Q: The target is a MoaD/ThiS family protein from Lactobacillaceae: MVTVQLRGIAEGRLGVNHIAYDLRLGSKVKDMIKKVVSLDEDLKHNIFNTTLNEPRKLCRVLVNGELAQFNQTLKTTDSVALVGVVTCDG

The starting nanobody, numbered sequentially along its chain, is: DVQLVESGGGLVQPGGSLRLSCAASESDFSYYNWAWYRQGPGEQRELVAVIFSLGVLGYADSVKGRFTISRDNAKNMVYLLMSNLRPEDTAVYYCNRYKGGPWGQGTQVTVSS

Predicted complex (target, then binder):
């Protein structure tokens, strides 16, 4: 299990600041994003491109304080933050 | 149409532990996401923990590492294990479907030396 800190729209939509994610559900950053966004329909629209089945490019995940690649493998010792960036027009 | 019965509250000293239980009269219990909320004196009700049907657990900052939510789909039960309790955890605790209503009576938790 890895603890994922939620920031931005993910925190606002889900109402919690932390989730426990089981790496057996998929250990890649992309797998974690897909699972988390499935918890809320509006969150899915803001973070995940369901047509291309991939996270939006504005979706950011930090692993141990550094920007992570979507195909990066998570470990239980990692410090993970999911930052959903919603860019307004302008 | 959901009926909710919370139990397990009480008076405990700081640092103590309690286990709250919630019996839900819901035929599709395993389909729903379940949550615990609390309301302190003069405060708004706040979400403290959620258990999603997909197996993800969520917590508020104020309780992370101290509270554990769980469920028993066979018994239609939701639990909240509270450890290392603090005076600021004093509240009436309610269970419900995540982002749901109506509310049960709740169970009082009082943390005082």
């Amino acid at each position: 299990m890895v603890t994922v800190q939620l920031r931005g729209i993910a925190e606002g939509r889900l109402g919690v600041n932390h989730i426990a994610y089981d790496l057996r559900l998929g250990s890649k950053v992309k797998d974690m994003i897909k699972k988390v966004v499935s918890l809320d329909e509006d969150l899915k629209h803001n973070i995940f491109n369901t047509t291309l089945n991939e996270p939006r490019k504005l979706c950011r995940v930090l692993v141990n304080g550094e920007l992570a690649q979507f195909n990066q493998t998570l470990k239980t010792t990692d410090s993970v933050a999911l930052v959903g960036v919603v860019t307004c027009d302008g | 149409d959901v009926q909710l019965v919370e139990s397990g509250g009480g008076l405990v000293q700081p640092g103590g532990s309690l286990r709250l239980s919630c019996a839900a009269s819901e035929s599709d219990f395993s389909y729903y996401n379940w949550a615990w909320y609390r309301q302190g004196p003069g405060e708004q009700r706040e979400l403290v923990a959620v258990i999603f049907s997909l197996g993800v657990l969520g917590y508020a900052d104020s309780v992370k590492g101290r509270f554990t939510i769980s469920r028993d789909n066979a018994k239609n039960m939701v639990y909240l294990l509270m450890s290392n309790l603090r005076p600021e955890d004093t509240a009436v605790y309610y269970c419900n479907r995540y982002k749901g209503g109506p509310w049960g009576q709740g169970t009082q938790v009082t943390v005082s030396s």

A: All structures and outcomes here are computed predictions, plausible but unconfirmed by measurement.

Q: What happens when the binder's Gly58 goes to Phe and Tyr98 to Val?

A: Gly58, in CDR2, grazes target Val16, His18 and Ile19; Tyr98, in CDR3, rests on target Leu14 and hydrogen-bonds to its backbone. The variant is predicted to bind far more weakly, with no reliable placement. Phenylalanine may not fit where glycine sits, though either mutation could be responsible.

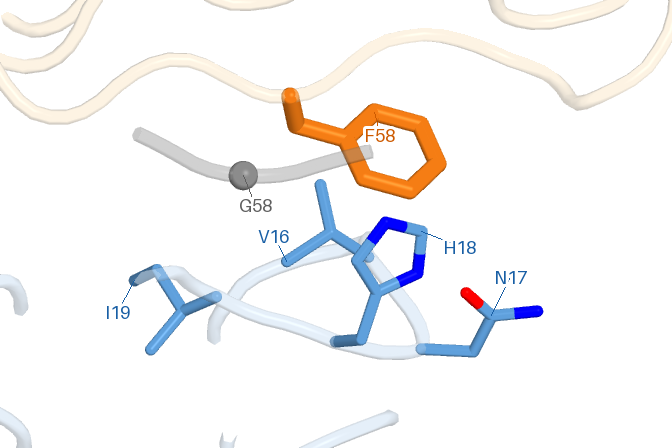
Binder Gly58 to Phe, with the old residue gray, the new one orange and target Val16 through Ile19 blue. Each close-up shows one of several predicted models, with close polar atoms joined by dashes; the discussion ignores those that don't recur across predictions.

Q: What about Val56 to Pro with Gly58 to Ser?

A: Val56, also in CDR2, leans on target Ile19 and Leu39, while Gly58 skims the neighboring strand. This pair underperforms badly in silico, leaving the pose uncertain. Both mutations restrict backbone freedom, which could distort CDR2.

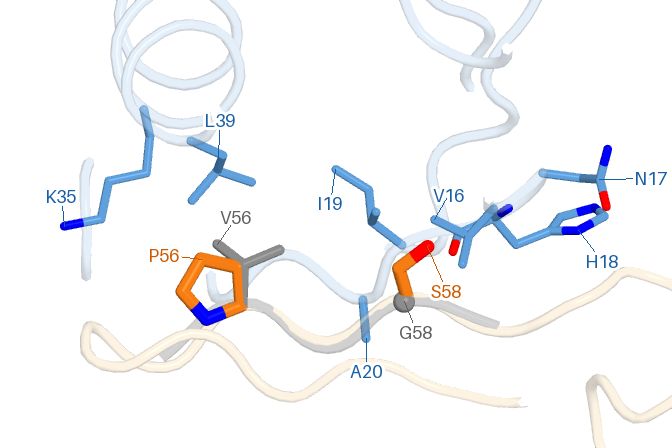
Val56 to Pro and Gly58 to Ser, overlaid on the earlier pose near target Ile19 and Leu39.

Q: And Val50 to Trp with Phe52 to Glu?

A: These CDR2 residues touch target Val16 and Leu39, respectively. Predicted binding is much weaker, and no dependable complex emerges. Tryptophan might crowd Val16, or glutamate might bury a charge against the nonpolar Leu39.

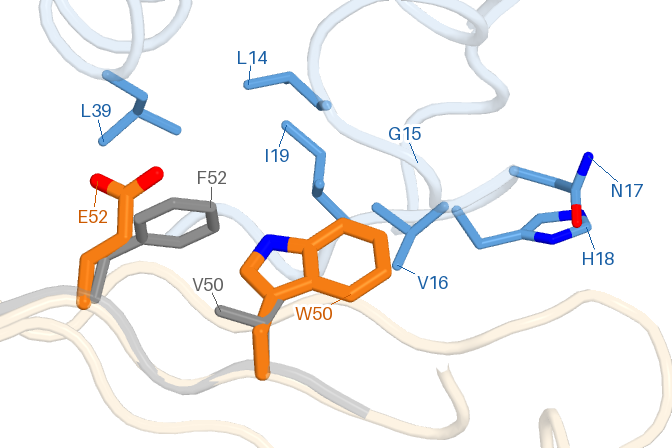
Val50 to Trp and Phe52 to Glu, superimposed on the earlier pose beside target Val16 and Leu39.

Q: How does Leu57 to Phe with Tyr98 to Asn fare?

A: Leu57, in CDR2, shares a backbone hydrogen bond with target Ala20, and Tyr98 covers target Leu14. The variant underperforms heavily in silico. Without a trustworthy pose, the cause is unclear.

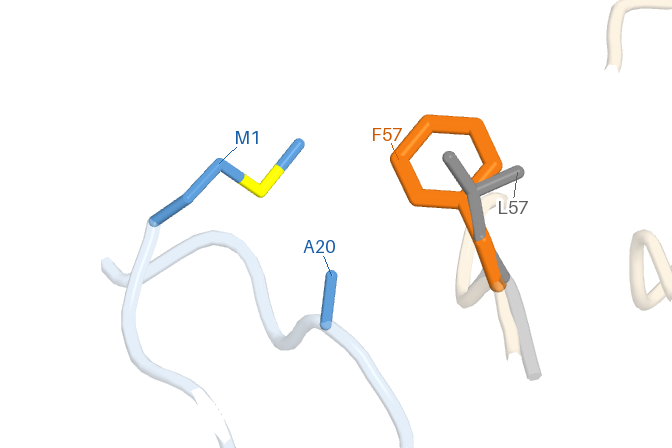
Leu57 to Phe, with target Met1 and Ala20.

Q: What of Leu54 to Phe with Tyr98 to Arg?

A: Leu54, in CDR2, contacts target Leu39, and Tyr98 target Leu14. This variant is also predicted to bind far more weakly, so the starting sequence remains the working design. Its placement is unresolved, but arginine could be repelled by the target's nearby Arg13.

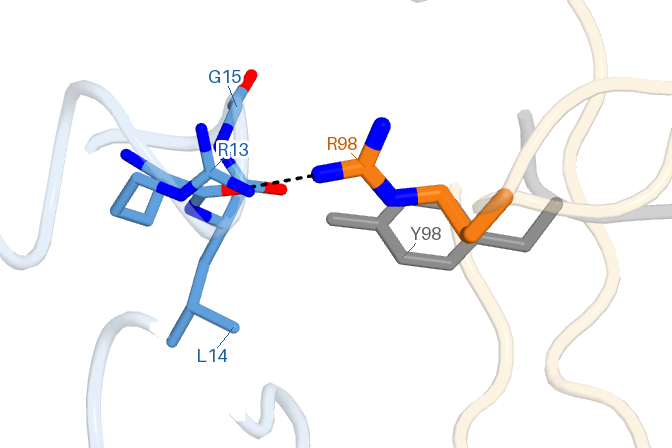
Tyr98 to Arg, beside target Arg13, Leu14 and Gly15.

Q: Suppose Leu54 goes to Asp and Leu57 to Gln?

A: Leu54 lies against target Leu39, and Leu57 pairs with the backbone of target Ala20. The variant is predicted to bind more tightly and becomes the working design. Asp54 forms a salt bridge with target Lys35, Gln57 keeps the backbone bond, and binder Val56 shifts from Leu39 to Lys35. The charge pairing plausibly helps, though its effect cannot be separated from the glutamine's.

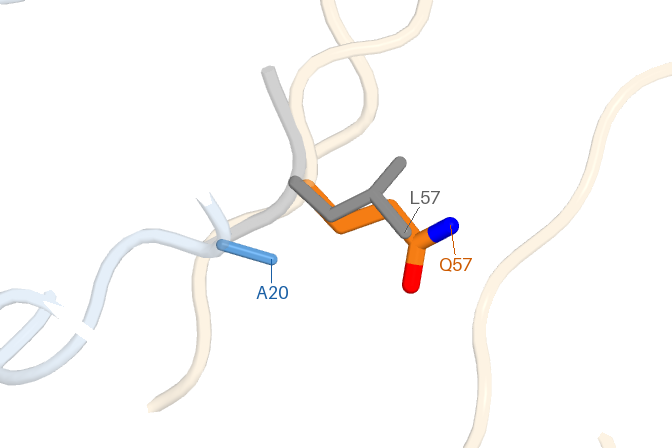
Leu57 to Gln, next to target Ala20.

Q: From there, what do Val56 to Ile and Gly100 to Ser do?

A: Val56 now touches target Ile19 and Lys35; Gly100, in CDR3, has no lasting contact. Predicted binding is essentially unchanged, and neither mutation is kept. Ile56 additionally reaches target Leu25 and Leu39, while Ser100 stays unengaged, so extra hydrophobic contact need not bring a gain.

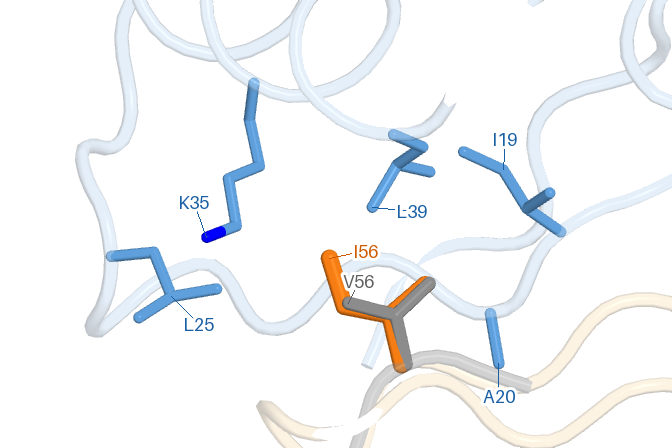
Val56 to Ile, among target Ile19, Leu25, Lys35 and Leu39.

Q: How about Asp54 to His with Tyr59 to Asn?

A: Asp54 holds the salt bridge to target Lys35, and Tyr59, in CDR2, bonds backbone to backbone with target Asn17 and His18. In silico the variant underperforms severely, with no clear binding position. Losing the negative charge, the tyrosine side chain or both may be the cost.

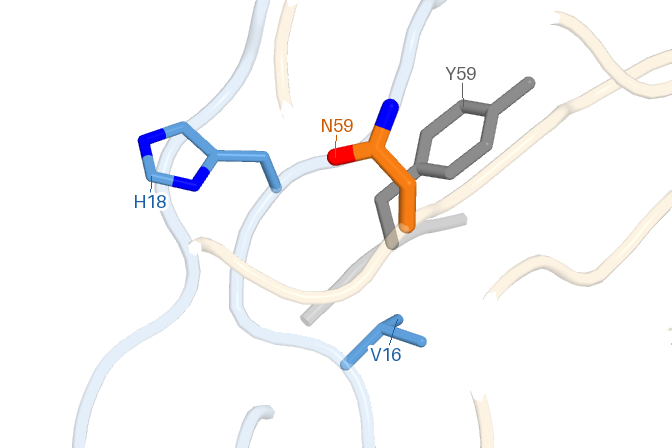
Tyr59 to Asn, with target Val16 and His18.

Q: And Phe52 to Leu with Tyr98 to Arg?

A: The two rings sit against target Leu39 and Leu14, respectively. Much weaker binding is predicted, and the geometry is uncertain. Arg98 has now appeared in two poor variants, which casts suspicion on it without isolating it.

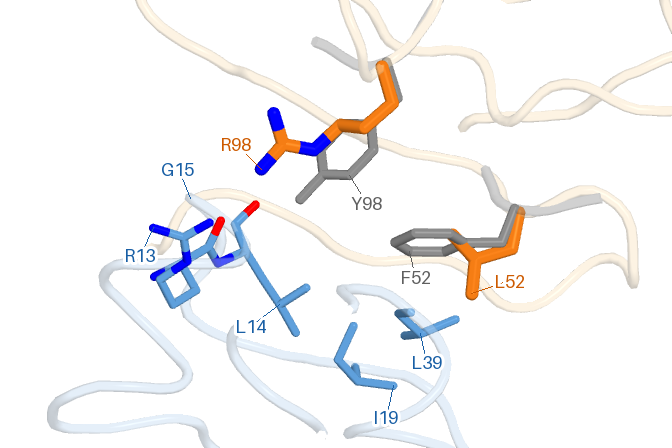
Phe52 to Leu and Tyr98 to Arg, overlaid on the earlier pose near target Arg13, Leu14 and Leu39.

Q: What follows from Phe52 to Arg with Tyr59 to Phe?

A: Phe52 meets target Leu39, while Tyr59 pairs with target Asn17 and His18. The variant underperforms by a wide margin in silico and cannot be placed reliably. Phenylalanine could make the same backbone bonds, so a long positive side chain near target Lys35 is one suspect; the missing tyrosine hydroxyl is another.

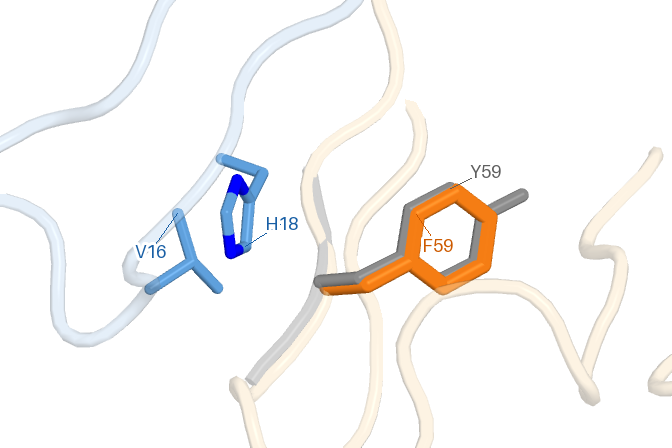
Tyr59 to Phe, superimposed on the earlier pose beside target Val16 and His18.

Q: What about Phe52 to Asn with Tyr98 to Lys?

A: Again, Phe52 rests on target Leu39 and Tyr98 on target Leu14. This variant outperforms the working design in silico and replaces it. Asn52 still touches Leu39 and hydrogen-bonds to target Ser38 and the backbone of Lys35. Binder Asn33, in CDR1, gains bonds to the backbone of target Ser38 and Leu39.

Lys98 only brushes the target, and binder Lys99 loses both a hydrogen bond and a like-charge encounter with target Arg13. The new polar network on the target helix may outweigh the lost aromatic contacts, though neither mutation can take sole credit.

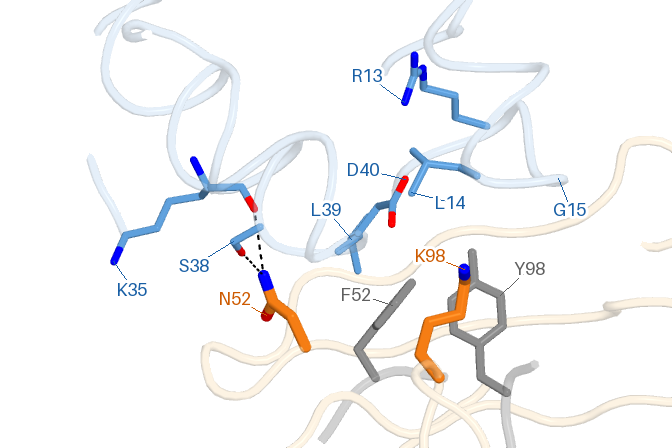
Phe52 to Asn and Tyr98 to Lys, with target Arg13, Leu14, Lys35, Ser38, Leu39 and Asp40.

Q: On that background, how do Gln57 to Asn and Gly58 to Asp fare?

A: Gln57 touches target Ala20 and bonds to its backbone; Gly58 lies lightly against target Val16, His18 and Ile19. The variant is predicted to bind far more weakly, without a credible pose. Every replacement of Gly58 has accompanied a large loss, suggesting little room for a side chain.

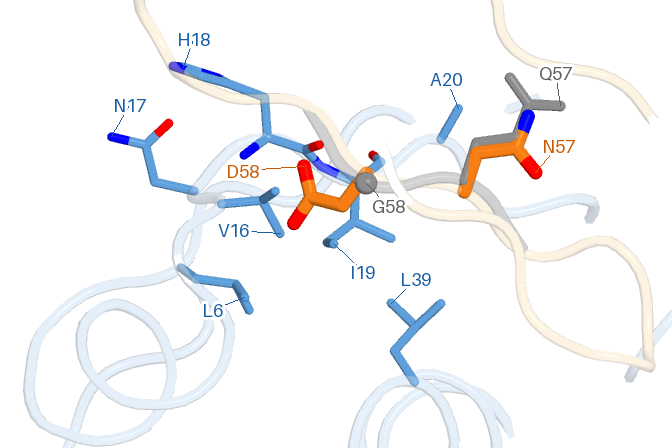
Gln57 to Asn and Gly58 to Asp, overlaid on the earlier pose along target Val16 through Ala20.

Q: And Gln57 to Phe with Tyr59 to Met?

A: Both residues make backbone bonds, Gln57 to target Ala20 and Tyr59 to target Asn17 and His18. The variant underperforms in silico. Those bonds survive and Phe57 reaches target Met1, but binder Asn52 loses its bond to target Lys35, and Asp54 its packing against target Leu25 and Lys35. Changes along the strand may loosen the hold on the helix.

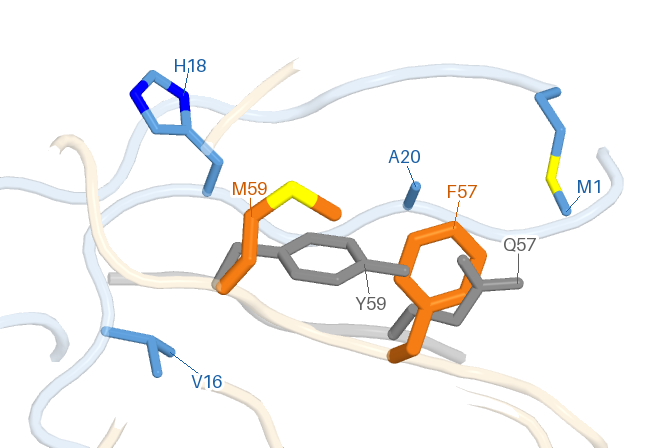
Gln57 to Phe and Tyr59 to Met, with target Met1, Val16, His18 and Ala20.

Q: What happens with Val56 to Pro and Tyr59 to Trp?

A: Val56 currently contacts target Tyr21 and Lys35, and Tyr59 pairs with target Asn17 and His18. Predicted binding is far weaker. Pro56 trades Tyr21 for target Ile19, while Trp59 keeps the backbone bonds and spreads over target Thr3, His18, Ile19 and Ala20. The same Asn52 and Asp54 contacts vanish as in the previous variant, which may contribute but does not explain the larger drop.

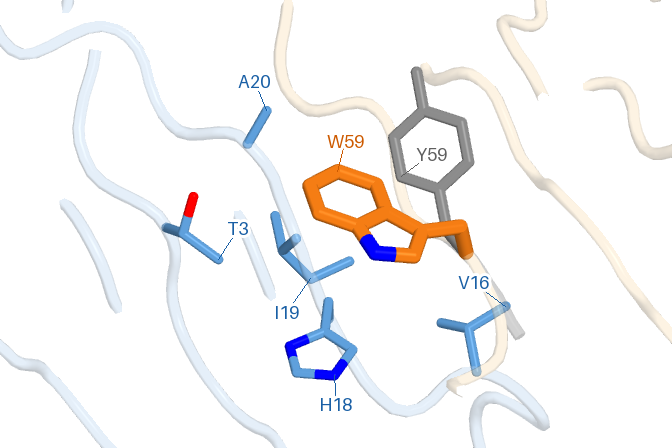
Tyr59 to Trp, near target Thr3, His18, Ile19 and Ala20.

Q: How about Asp54 to Lys with Gln57 to Tyr?

A: Asp54 touches target Leu25 and forms its salt bridge with Lys35; Gln57 sits on target Ala20. The pair underperforms sharply in silico, leaving the working design unchanged. Tyr57 preserves the Ala20 contacts, but Lys54 hardly reaches the target. Replacing an attraction with like charges is the likely penalty.

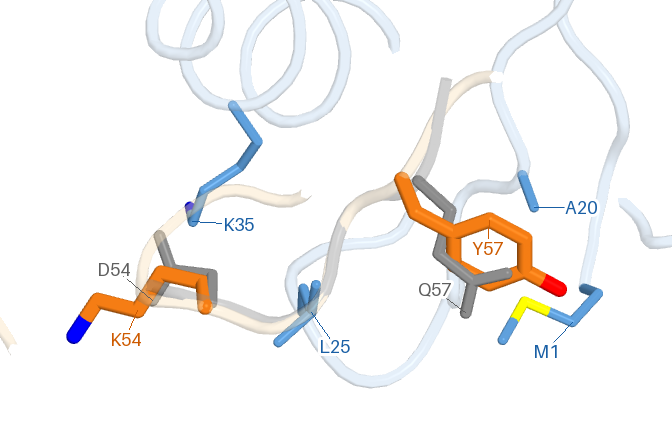
Asp54 to Lys and Gln57 to Tyr, with target Met1, Ala20, Leu25 and Lys35.

Q: And Tyr31 to Ile with Asp54 to Tyr?

A: Tyr31, in CDR1, makes no persistent contact, whereas Asp54 engages target Leu25 and Lys35. The variant is predicted to bind more tightly, and both mutations are kept. Ile31 also stays off the target, Tyr54 lies against Lys35 without a salt bridge, and binder Val56 gains contact with target Val36. A ring against the lysine's hydrocarbon stem may substitute for charge pairing, although Ile31 could contribute indirectly.

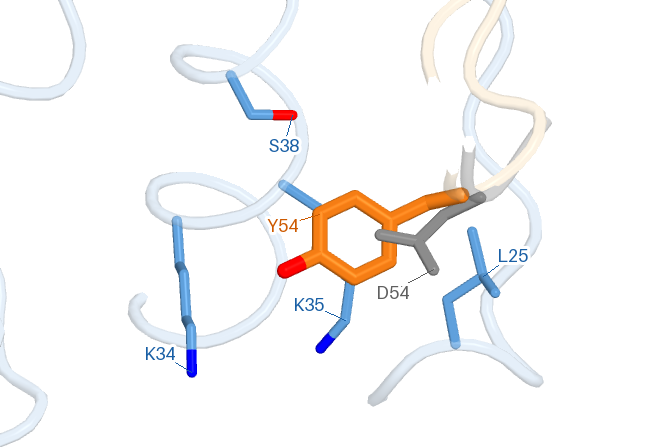
Asp54 to Tyr, beside target Leu25, Lys34, Lys35 and Ser38.

Q: Which design comes out best overall?

A: The one carrying Ile31, Asn52, Tyr54, Gln57 and Lys98: DVQLVESGGGLVQPGGSLRLSCAASESDFSIYNWAWYRQGPGEQRELVAVINSYGVQGYADSVKGRFTISRDNAKNMVYLLMSNLRPEDTAVYYCNRKKGGPWGQGTQVTVSS

It is predicted to bind far more tightly than the starting nanobody, with moderate confidence in the modelled interface.

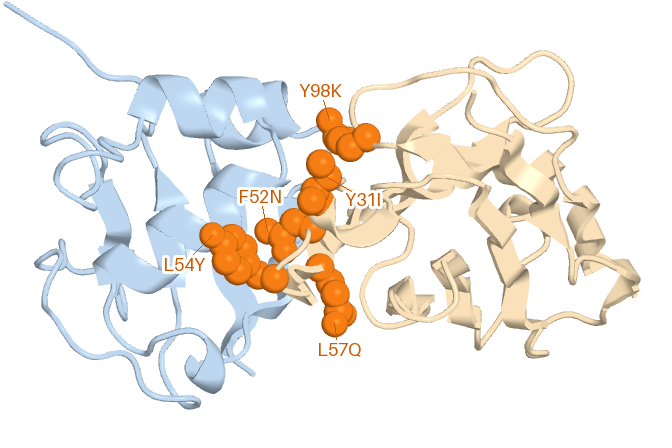
The final complex, with the target pale blue, the binder pale orange and side chains that differ from the start as orange spheres.

Q: What does this target want from a binder?

A: The predictions favor a CDR2 that pairs with the target's strand while holding the adjacent helix. Along the strand, binder Gln57 and Tyr59 supply backbone bonds to target Ala20, Asn17 and His18, with glycine between them at 58. Binder Leu47 and Val50 give hydrophobic cover to target Val16, and framework Asp61 and Lys64 meet target His18.

At the helix, the predictions favor small polar side chains, binder Asn33 and Asn52, bonding around target Ser38. They also favor valine or isoleucine at binder position 56, and tyrosine or aspartate at 54, facing target Lys35. In the final model, binder Lys98 adds a salt bridge to target Asp40.

They disfavor any side chain at binder position 58, proline at 56, lysine at 54, arginine at 98 and replacing Tyr59. Because every mutation comes paired with another, each of these preferences remains an inference.